# Nanobody substitutions against the TXK SH2 domain

The target was the SH2 domain of human tyrosine-protein kinase TXK, and the binder was a nanobody.

Target sequence: GSSGSSGNKITNLEIYEWYHRNITRNQAEHLLRQESKEGAFIVRDSRHLGSYTISVFMGARRSTEAAIKHYQIKKNDSGQWYVAERHAFQSIPELIWYHQHNAAGLMTRLRYPVGLMGSSGPSSG

Starting nanobody: QVQLQESGGGLVQPGGSLRLSCAASGTTVSSVAMGWYRQAPGKERELVASIFSSGNTEYAESVEGRFTISRDNVKNTLYLQMNSLKPEDTAMYYCRDGYGTSWGQGTQVTVSS

Predicted starting complex, target first:
């Protein structure tokens, strides 16, 4: 095994189009508003090292409810990842895939992954 | 690169059974979430069954109790056992890994009397 060779904090998450390592909350919100689709989402680093946040566009609402929600991805005592405690997963990619098909504690499903240079996810082709 | 090959579809009468297979290469079926989707003519693709790396499974309400997803880690193959088939199960069926990179050609399931 190759131990300790990665000094740049690269994670295996970088292969996923929805993950943005160095994006701020404000930049994430900007991209999501440009997409303007309910369920458009980005996963980004949280302020706390080793933590992650899902940012999701909820659509235009007439209430005082925010158009974008930010959900912290947490880790349980068994090392599994979750946003809703009853649905924990062995990896963040599995958590994201689950919530693309099940809201399960989110206000909407994660429908449209948003890439850095505009949306190239589920394009209509 | 990941390649997924669906097979096992066919024509079957209502109440019948079929077992679909998804042979995988370029990925390991036990290391990522895997799923079966279906698309009927004029409808959007829908996820009908999932299996996670843990072995936990999830099903769409319309197929729960009738379909069973499973995998064979030796053959690197994903399966969908479909029992008590109904005409509304008629669709092109696709498997997909958790990377979500591409769709295969699928395998047609037709349930008609």
């Amino acid at each position: 095994g190759s131990s300790g060779s990665s000094g740049n904090k690269i994670t295996n998450l970088e292969i996923y189009e929805w993950y943005h390592r160095n994006i701020t909350r404000n930049q994430a919100e900007h991209l999501l508003r440009q997409e303007s689709k309910e369920g458009a989402f980005i996963v980004r680093d949280s302020r706390h090292l080793g933590s992650y946040t899902i940012s999701v566009f909820m659509g235009a609402r007439r209430s005082t409810e925010a158009a974008i929600k930010h959900y912290q991805i947490k880790k349980n005592d068994s090392g599994q990842w979750y946003v809703a405690e009853r649905h924990a997963f062995q990896s963040i990619p599995e958590l994201i895939w689950y919530h693309q098909h099940n809201a399960a504690g989110l206000m909407t499903r994660l429908r449209y992954p948003v890439g850095l240079m505009g949306s190239s996810g589920p394009s209509s082709g | 690169q990941v390649q997924l090959q669906e097979s096992g579809g066919g024509l079957v009468q209502p109440g019948g059974s079929l077992r679909l297979s998804c042979a995988a290469s370029g990925t390991t079926v036990s290391s990522v979430a895997m799923g079966w989707y279906r698309q009927a003519p004029g409808k959007e693709r829908e996820l009908v069954a999932s299996i996670f790396s843990s072995g936990n499974t999830e099903y769409a309400e319309s197929v729960e109790g009738r379909f069973t997803i499973s995998r064979d880690n030796v053959k690197n193959t994903l399966y969908l056992q479909m029992n008590s088939l109904k005409p509304e199960d008629t669709a092109m069926y696709y498997c997909r890994d958790g990377y979500g990179t591409s769709w295969g050609q699928g395998t047609q399931v037709t349930v008609s009397s």

The site centred on a target helix carrying Glu94, Trp97, Tyr98 and His101, with Gln90, Ile15 and Tyr16 nearby. Binder CDR1, CDR2 and framework residues met the helix, while CDR3 reached Ile15 and Tyr16. Numbering is sequential along each chain, without an antibody scheme.

All structures and effects came from comparing computed predictions, and none was measured. Each candidate was built from and compared with the parent, the best design up to that point.

## V32K, G98A and G100S

Binder Val32 in CDR1 grazed target Glu94. In CDR3, Gly98 brushed target Tyr16 and Trp97, and Gly100 had no stable contact. Predicted binding was much stronger, and this candidate became the parent.

Binder Ala98 now rested against target Glu94 and Trp97, while Lys32 and Ser100 made only marginal contact. The nanobody shifted: its Tyr37 switched its hydrogen bond from target His101 to Gln100, its Glu44 gained a salt bridge to target Lys37, and its Phe52 left target Phe89. The alanine methyl may have filled space beside the helix, but no substitution was tested alone.

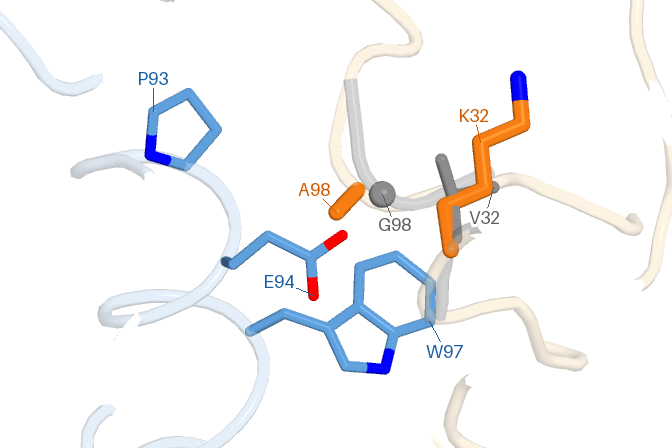
G98A and V32K near target Pro93, Glu94 and Trp97, with the old binder laid onto the new pose; old side chains are gray, new ones orange and target residues blue. In every panel, a dashed line is a polar contact in that particular model; the text counts only contacts that most of the models share.

## E58I

Binder Glu58 in CDR2 lay against target His101 and hydrogen-bonded to Asn102. The substitution was predicted to weaken binding greatly and was dropped. Isoleucine contacted target Tyr98 and His101 but could not make the hydrogen bond. With these neighbouring residues, the added nonpolar contact apparently did not repay that loss.

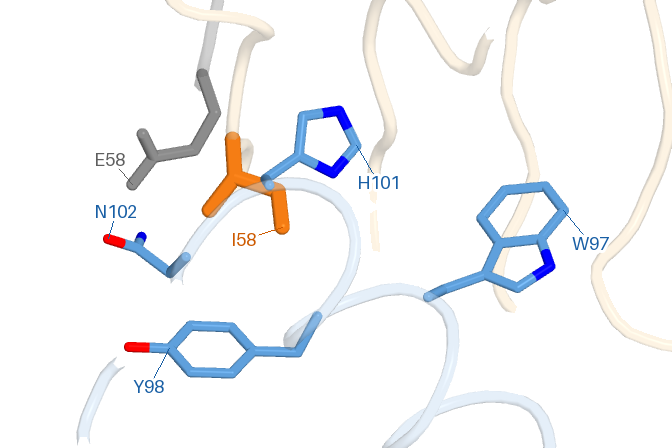
E58I beside target Trp97, Tyr98, His101 and Asn102.

## Y99V

In the parent, binder Tyr99 in CDR3 contacted target Ile10, Ser91, Pro93 and Glu94, with a hydrogen bond to Ser91. Valine made predicted binding much weaker, so tyrosine stayed.

Val99 lay against target Tyr16 instead, and the pose moved. Binder Phe52 and Ser53 gained contacts, but the bonds from binder Tyr37 to target Gln100 and binder Glu44 to target Lys37 disappeared. Valine probably lacked the reach and polar group to hold the loop by target Ser91.

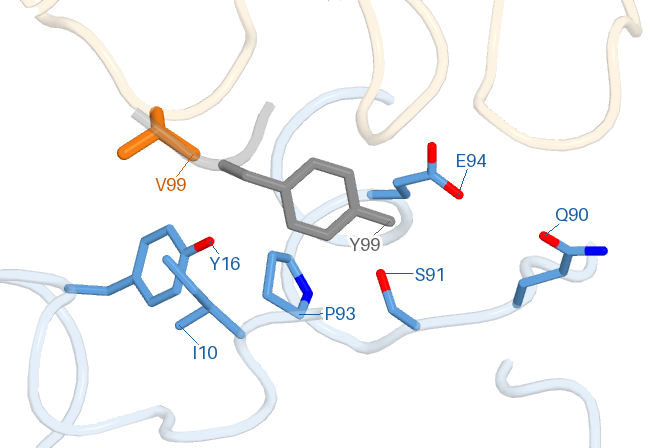
Y99V with target Ile10, Tyr16, Ser91, Pro93 and Glu94.

## A98L, Y99R and T101Y

In CDR3, Ala98 met target Glu94 and Trp97, Tyr99 bonded to target Ser91, and Thr101 rested on target Ile15 and Tyr16. Predicted binding fell sharply, and the parent was kept. The candidate could not be placed reliably, leaving its contacts unknown. Crowding at binder position 98 or loss of Tyr99 were both plausible causes.

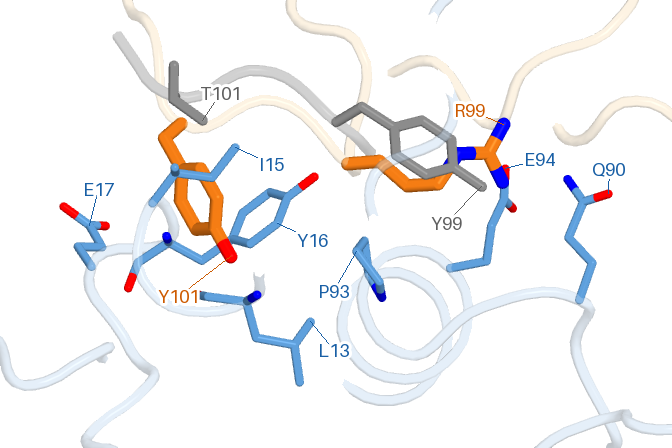
Y99R and T101Y laid onto the parent's pose, near target Ile15, Tyr16, Pro93 and Glu94.

## Y99L

Leucine replaced the binder tyrosine that lay along target Ile10, Ser91, Pro93 and Glu94. The candidate was predicted to bind far more weakly and was set aside.

Leu99 settled on target Ile15 and Tyr16 in a shifted pose. Binder Phe52 and Ser53 picked up target Glu94, but Glu44 lost its salt bridge and Arg96 left target Trp97. Both aliphatic replacements had abandoned the patch around target Ser91, suggesting that it needed tyrosine's ring, its hydroxyl or both.

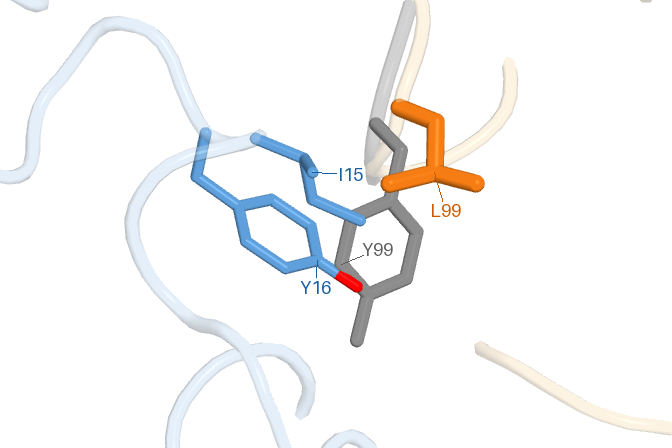
Y99L near target Ile15 and Tyr16, with the old binder laid onto the new pose.

## N56D

Binder Asn56 in CDR2 had no persistent contact with the target. Predicted binding was stronger with aspartate, and N56D was carried forward. Asp56 made no lasting contact either, so the contacts did not explain the gain.

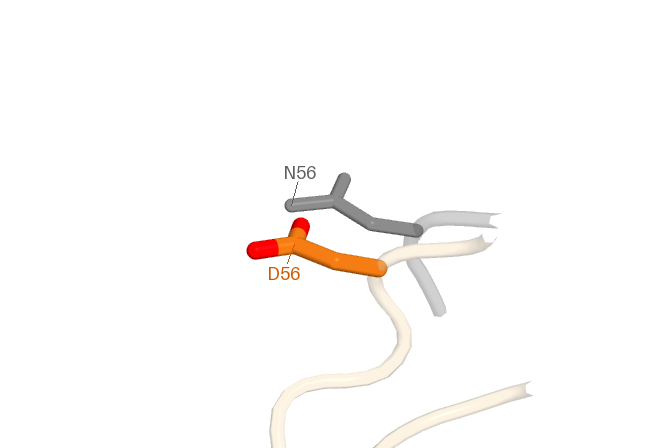
N56D, with no target residue close enough to be drawn.

## G35W, E58V and Y99G

Binder Gly35 in CDR1 skimmed target Trp97, Glu58 bonded to target Asn102, and Tyr99 met target Ser91, Pro93 and Glu94. Together these substitutions were predicted to weaken binding severely, and none was kept. No dependable pose emerged. The set removed two hydrogen-bonding side chains and put a large ring where there may have been little room.

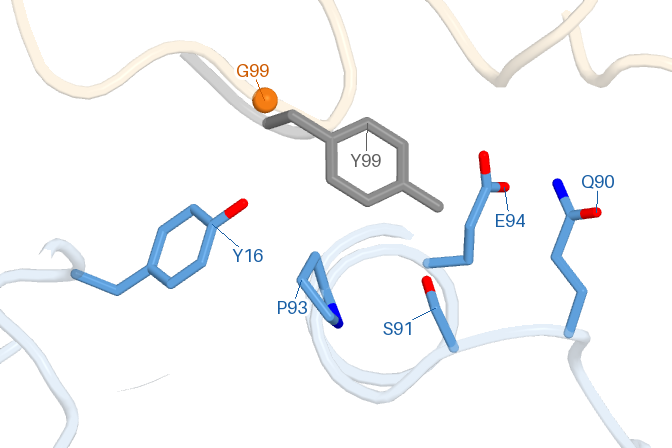
Y99G laid onto the parent's pose, near target Ser91, Pro93 and Glu94.

## G35A, S50D and Y99I

Binder Ser50 in CDR2 sat against target Trp97 and His101, hydrogen-bonding to both. Gly35 lay just within reach of the same tryptophan, and Tyr99 held target Ser91. Predicted binding was far weaker, and the parent stood. The docking was uncertain. Losing Tyr99 might have been enough, though burying a charge against the target's rings could also have been costly.

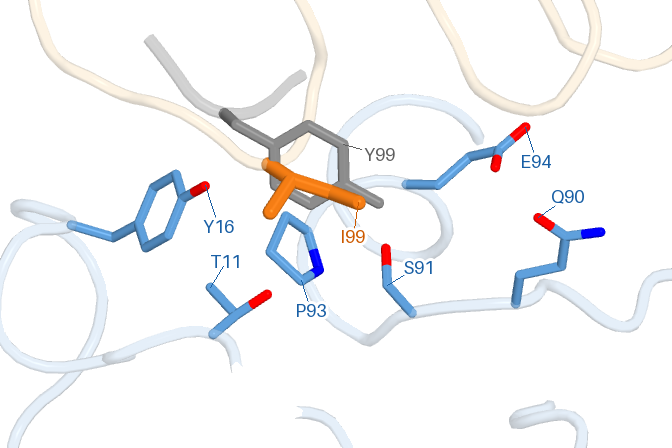
Y99I near target Gln90, Ser91, Pro93 and Glu94.

## S31D, F52L and E58I

Binder Ser31 in CDR1 lightly touched target Gln90 and Glu94. In CDR2, Phe52 leaned on target Trp97 and Tyr98, while Glu58 contacted target His101 and bonded to Asn102. The combination was predicted to strengthen binding and became the parent.

Binder Asp31 gained a backbone hydrogen bond to target Gln90. Leu52 contacted target Tyr98, and Ile58 met both Tyr98 and His101. Since E58I alone had been strongly unfavorable, its surroundings evidently mattered. Leucine might have let isoleucine fit better around target Tyr98, or the other substitutions might have outweighed its cost. The parent had also acquired Asp56 since that test.

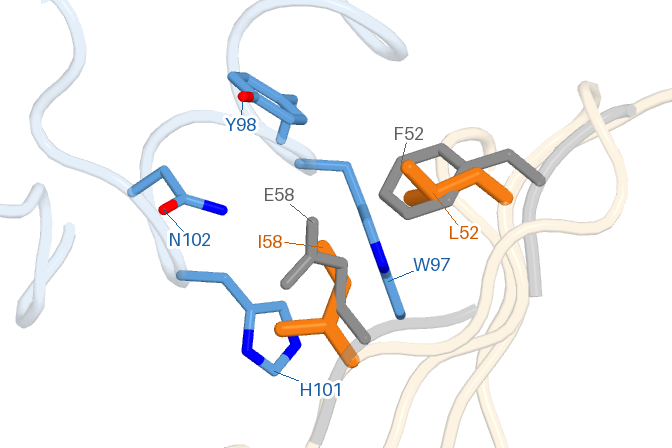
E58I and F52L beside target Trp97, Tyr98, His101 and Asn102.

## A33G, Y99Q and S100H

Binder Ala33 in CDR1 contacted target Trp97 and bonded through its backbone to Glu94. Tyr99 bonded to target Ser91, and Ser100 grazed target Tyr16. The candidate was rejected, with much weaker predicted binding. Its position on the target was unresolved. Glutamine could hydrogen-bond but lacked tyrosine's flat surface, and glycine may have loosened CDR1.

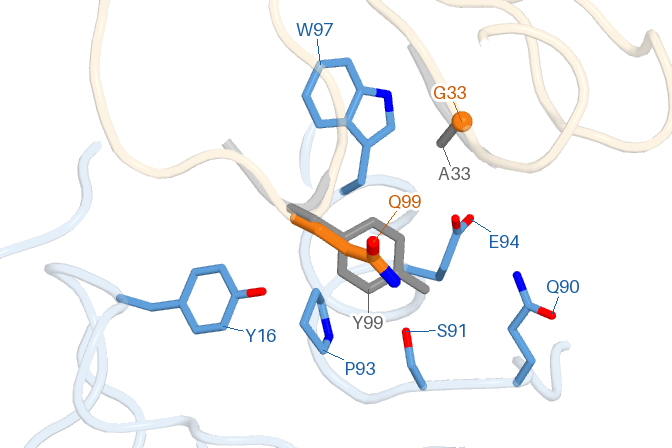
Y99Q and A33G laid onto the parent's pose, near target Ser91, Pro93, Glu94 and Trp97.

## S53R

Binder Ser53 in CDR2 made only glancing contact with target Gln90 and Glu94. Arginine was predicted to weaken binding, so serine remained. Arg53 lay against target Gln90 and hydrogen-bonded to it, but binder Asp31 lost its backbone bond to that residue. The long side chain seemed to compete for a partner already in use.

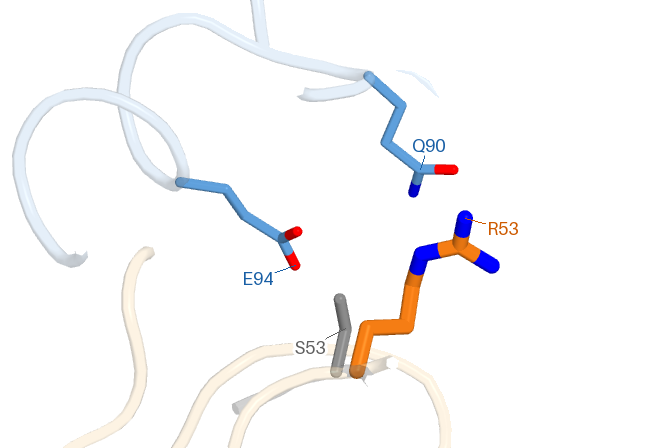
S53R beside target Gln90 and Glu94.

## L52Q, D97Y and S100G

Binder Leu52 rested on target Tyr98. In CDR3, Asp97 brushed target Trp97 and Ser100 brushed target Tyr16. Predicted binding dropped steeply, and the substitutions were discarded.

Binder Gln52 only skimmed target Trp97 and Tyr98, Tyr97 remained marginal, and Gly100 had no stable contact. Binder Ser53 gained a hydrogen bond to target Glu94, but Asp31 and Ala33 lost their backbone bonds and Glu44 left target Tyr112. A polar residue at position 52 may have covered target Tyr98 poorly, although this was not isolated.

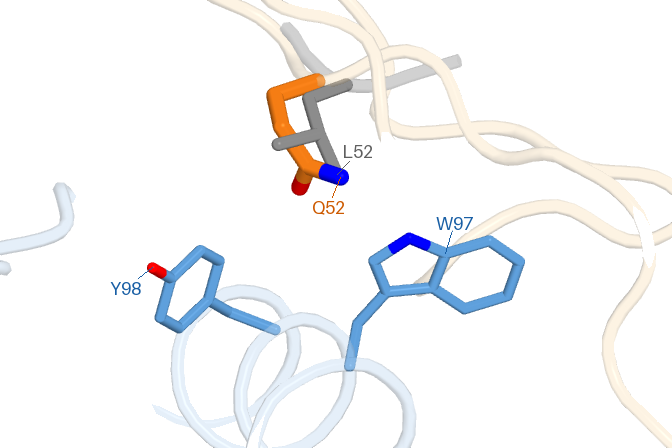
L52Q beside target Trp97 and Tyr98.

## K32R, G35R and L52F

Binder Lys32 and Gly35 lay at the fringes of target Glu94 and Trp97, respectively, and Leu52 met target Tyr98. This candidate had far weaker predicted binding and was not retained. It yielded no trustworthy pose. Phenylalanine had occupied position 52 in earlier parents, making the bulky, charged Arg35 a likelier suspect, though Phe52 beside Ile58 had also fared poorly.

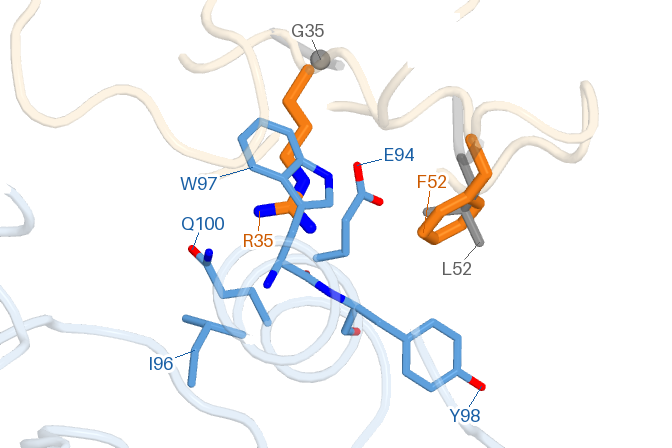
L52F and G35R laid onto the parent's pose, near target Glu94, Trp97, Tyr98 and Gln100.

## S50I

Binder Ser50 hydrogen-bonded to target Trp97 and His101 and nestled against the histidine. This single substitution was predicted to weaken binding greatly, and serine was kept. No reliable complex was obtained. Isoleucine removed the hydroxyl and added branched bulk, suggesting that the spot needed a small polar group despite its aromatic surroundings.

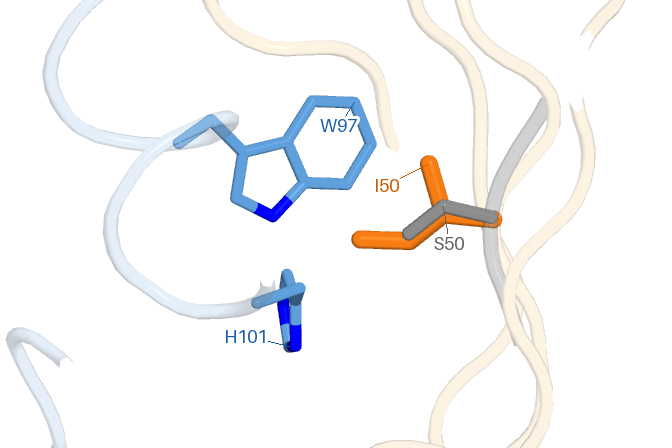
S50I beside target Trp97 and His101.

## D31Y, M34S and D97F

Binder Asp31 made the backbone bond to target Gln90, while Met34 in CDR1 and Asp97 in CDR3 scarcely reached target Trp97. Predicted binding was much weaker, leaving the parent in place. Without a credible pose, contacts offered no explanation. Methionine at this position usually points into a nanobody's core, so serine may have undermined support for CDR1.

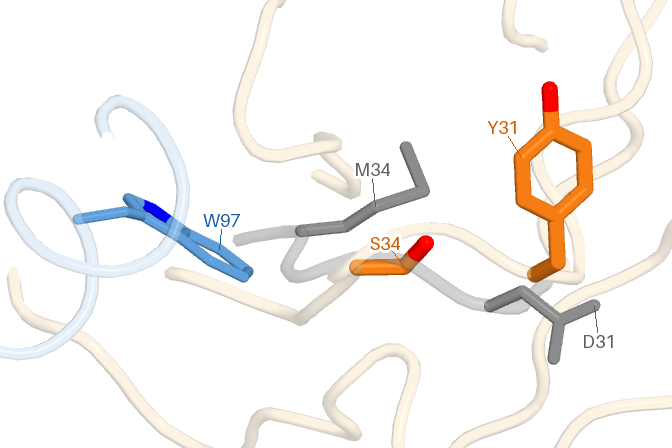
D31Y and M34S, shown with target Trp97.

## D31E, G35R and T101V

Binder Asp31 bonded to target Gln90, Gly35 grazed target Trp97, and Thr101 lay on target Ile15 and Tyr16. The set was predicted to weaken binding markedly and was dropped. The placement was unreliable. D31E kept the charge and T101V roughly kept the shape, so Arg35 was the most plausible, though unproven, cause.

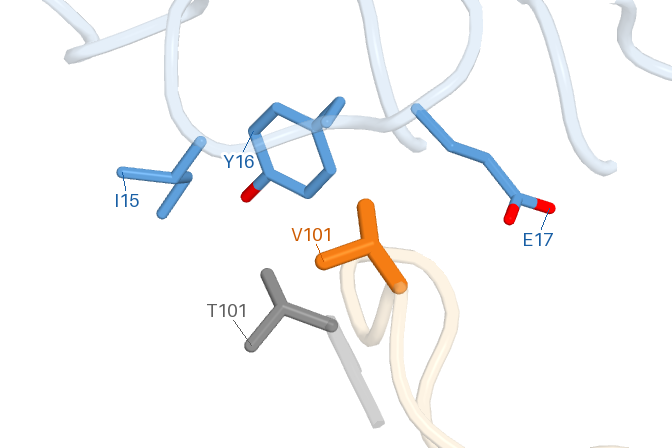
T101V laid onto the parent's pose, near target Ile15, Tyr16 and Glu17.

## D31A, K32H and S50F

Binder Asp31 bonded to target Gln90, Lys32 brushed target Glu94, and Ser50 bonded to target Trp97 and His101. Predicted binding was far weaker, and the parent was retained. No convincing pose was found. Like isoleucine, phenylalanine at position 50 added bulk and removed the hydroxyl, which may have sufficed.

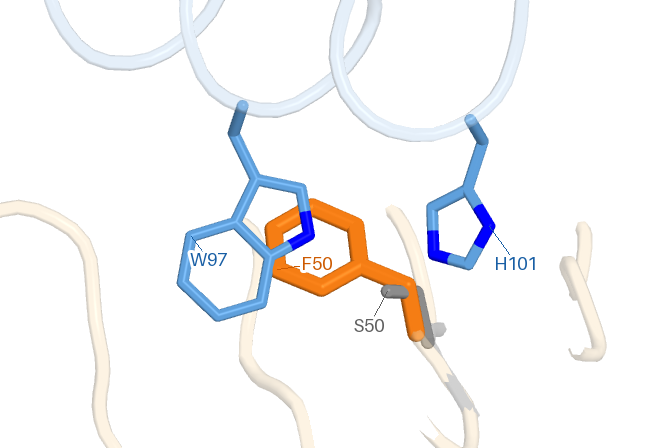
S50F laid onto the parent's pose, beside target Trp97 and His101.

## The resulting design

The best design carried S31D, V32K, F52L, N56D, E58I, G98A and G100S. Its predicted binding was much stronger than that of the starting nanobody, and its interface was modelled with confidence.

Final sequence: QVQLQESGGGLVQPGGSLRLSCAASGTTVSDKAMGWYRQAPGKERELVASILSSGDTIYAESVEGRFTISRDNVKNTLYLQMNSLKPEDTAMYYCRDAYSTSWGQGTQVTVSS

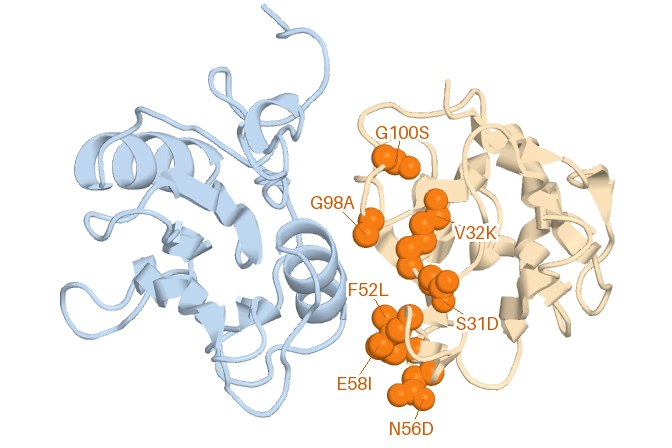
The whole final complex, with the target pale blue, the binder pale orange and side chains that differ from the start as orange spheres.

## What the predictions favored

Target Trp97 was the hub, met by binder Ala33, Tyr37, Leu47, Ser50, Arg96 and Ala98. Single substitutions gave the clearest support to two binder residues: Tyr99, with its ring along target Pro93 and Glu94 and a hydrogen bond to Ser91, and the small, polar Ser50, bonded to target Trp97 and His101. Asp56 was also favored, for no evident structural reason.

Evidence from combinations favored alanine at binder position 98 and aliphatic side chains at 52 and 58 over target Tyr98, with Ile58 succeeding only alongside other changes. The best model also held backbone bonds from binder Asp31 and Ala33 to target Gln90 and Glu94, a bond from binder Tyr37 to target Gln100, a salt bridge from binder Glu44 to target Lys37, and binder Thr101 against target Ile15 and Tyr16.

On the binder, the predictions disfavored aliphatic replacements for Tyr99, bulky nonpolar residues at 50 and arginine at 53. Every candidate that enlarged Gly35 also fared poorly, though always with other substitutions present. New contacts were no guarantee of stronger predicted binding when they came at the expense of existing hydrogen bonds.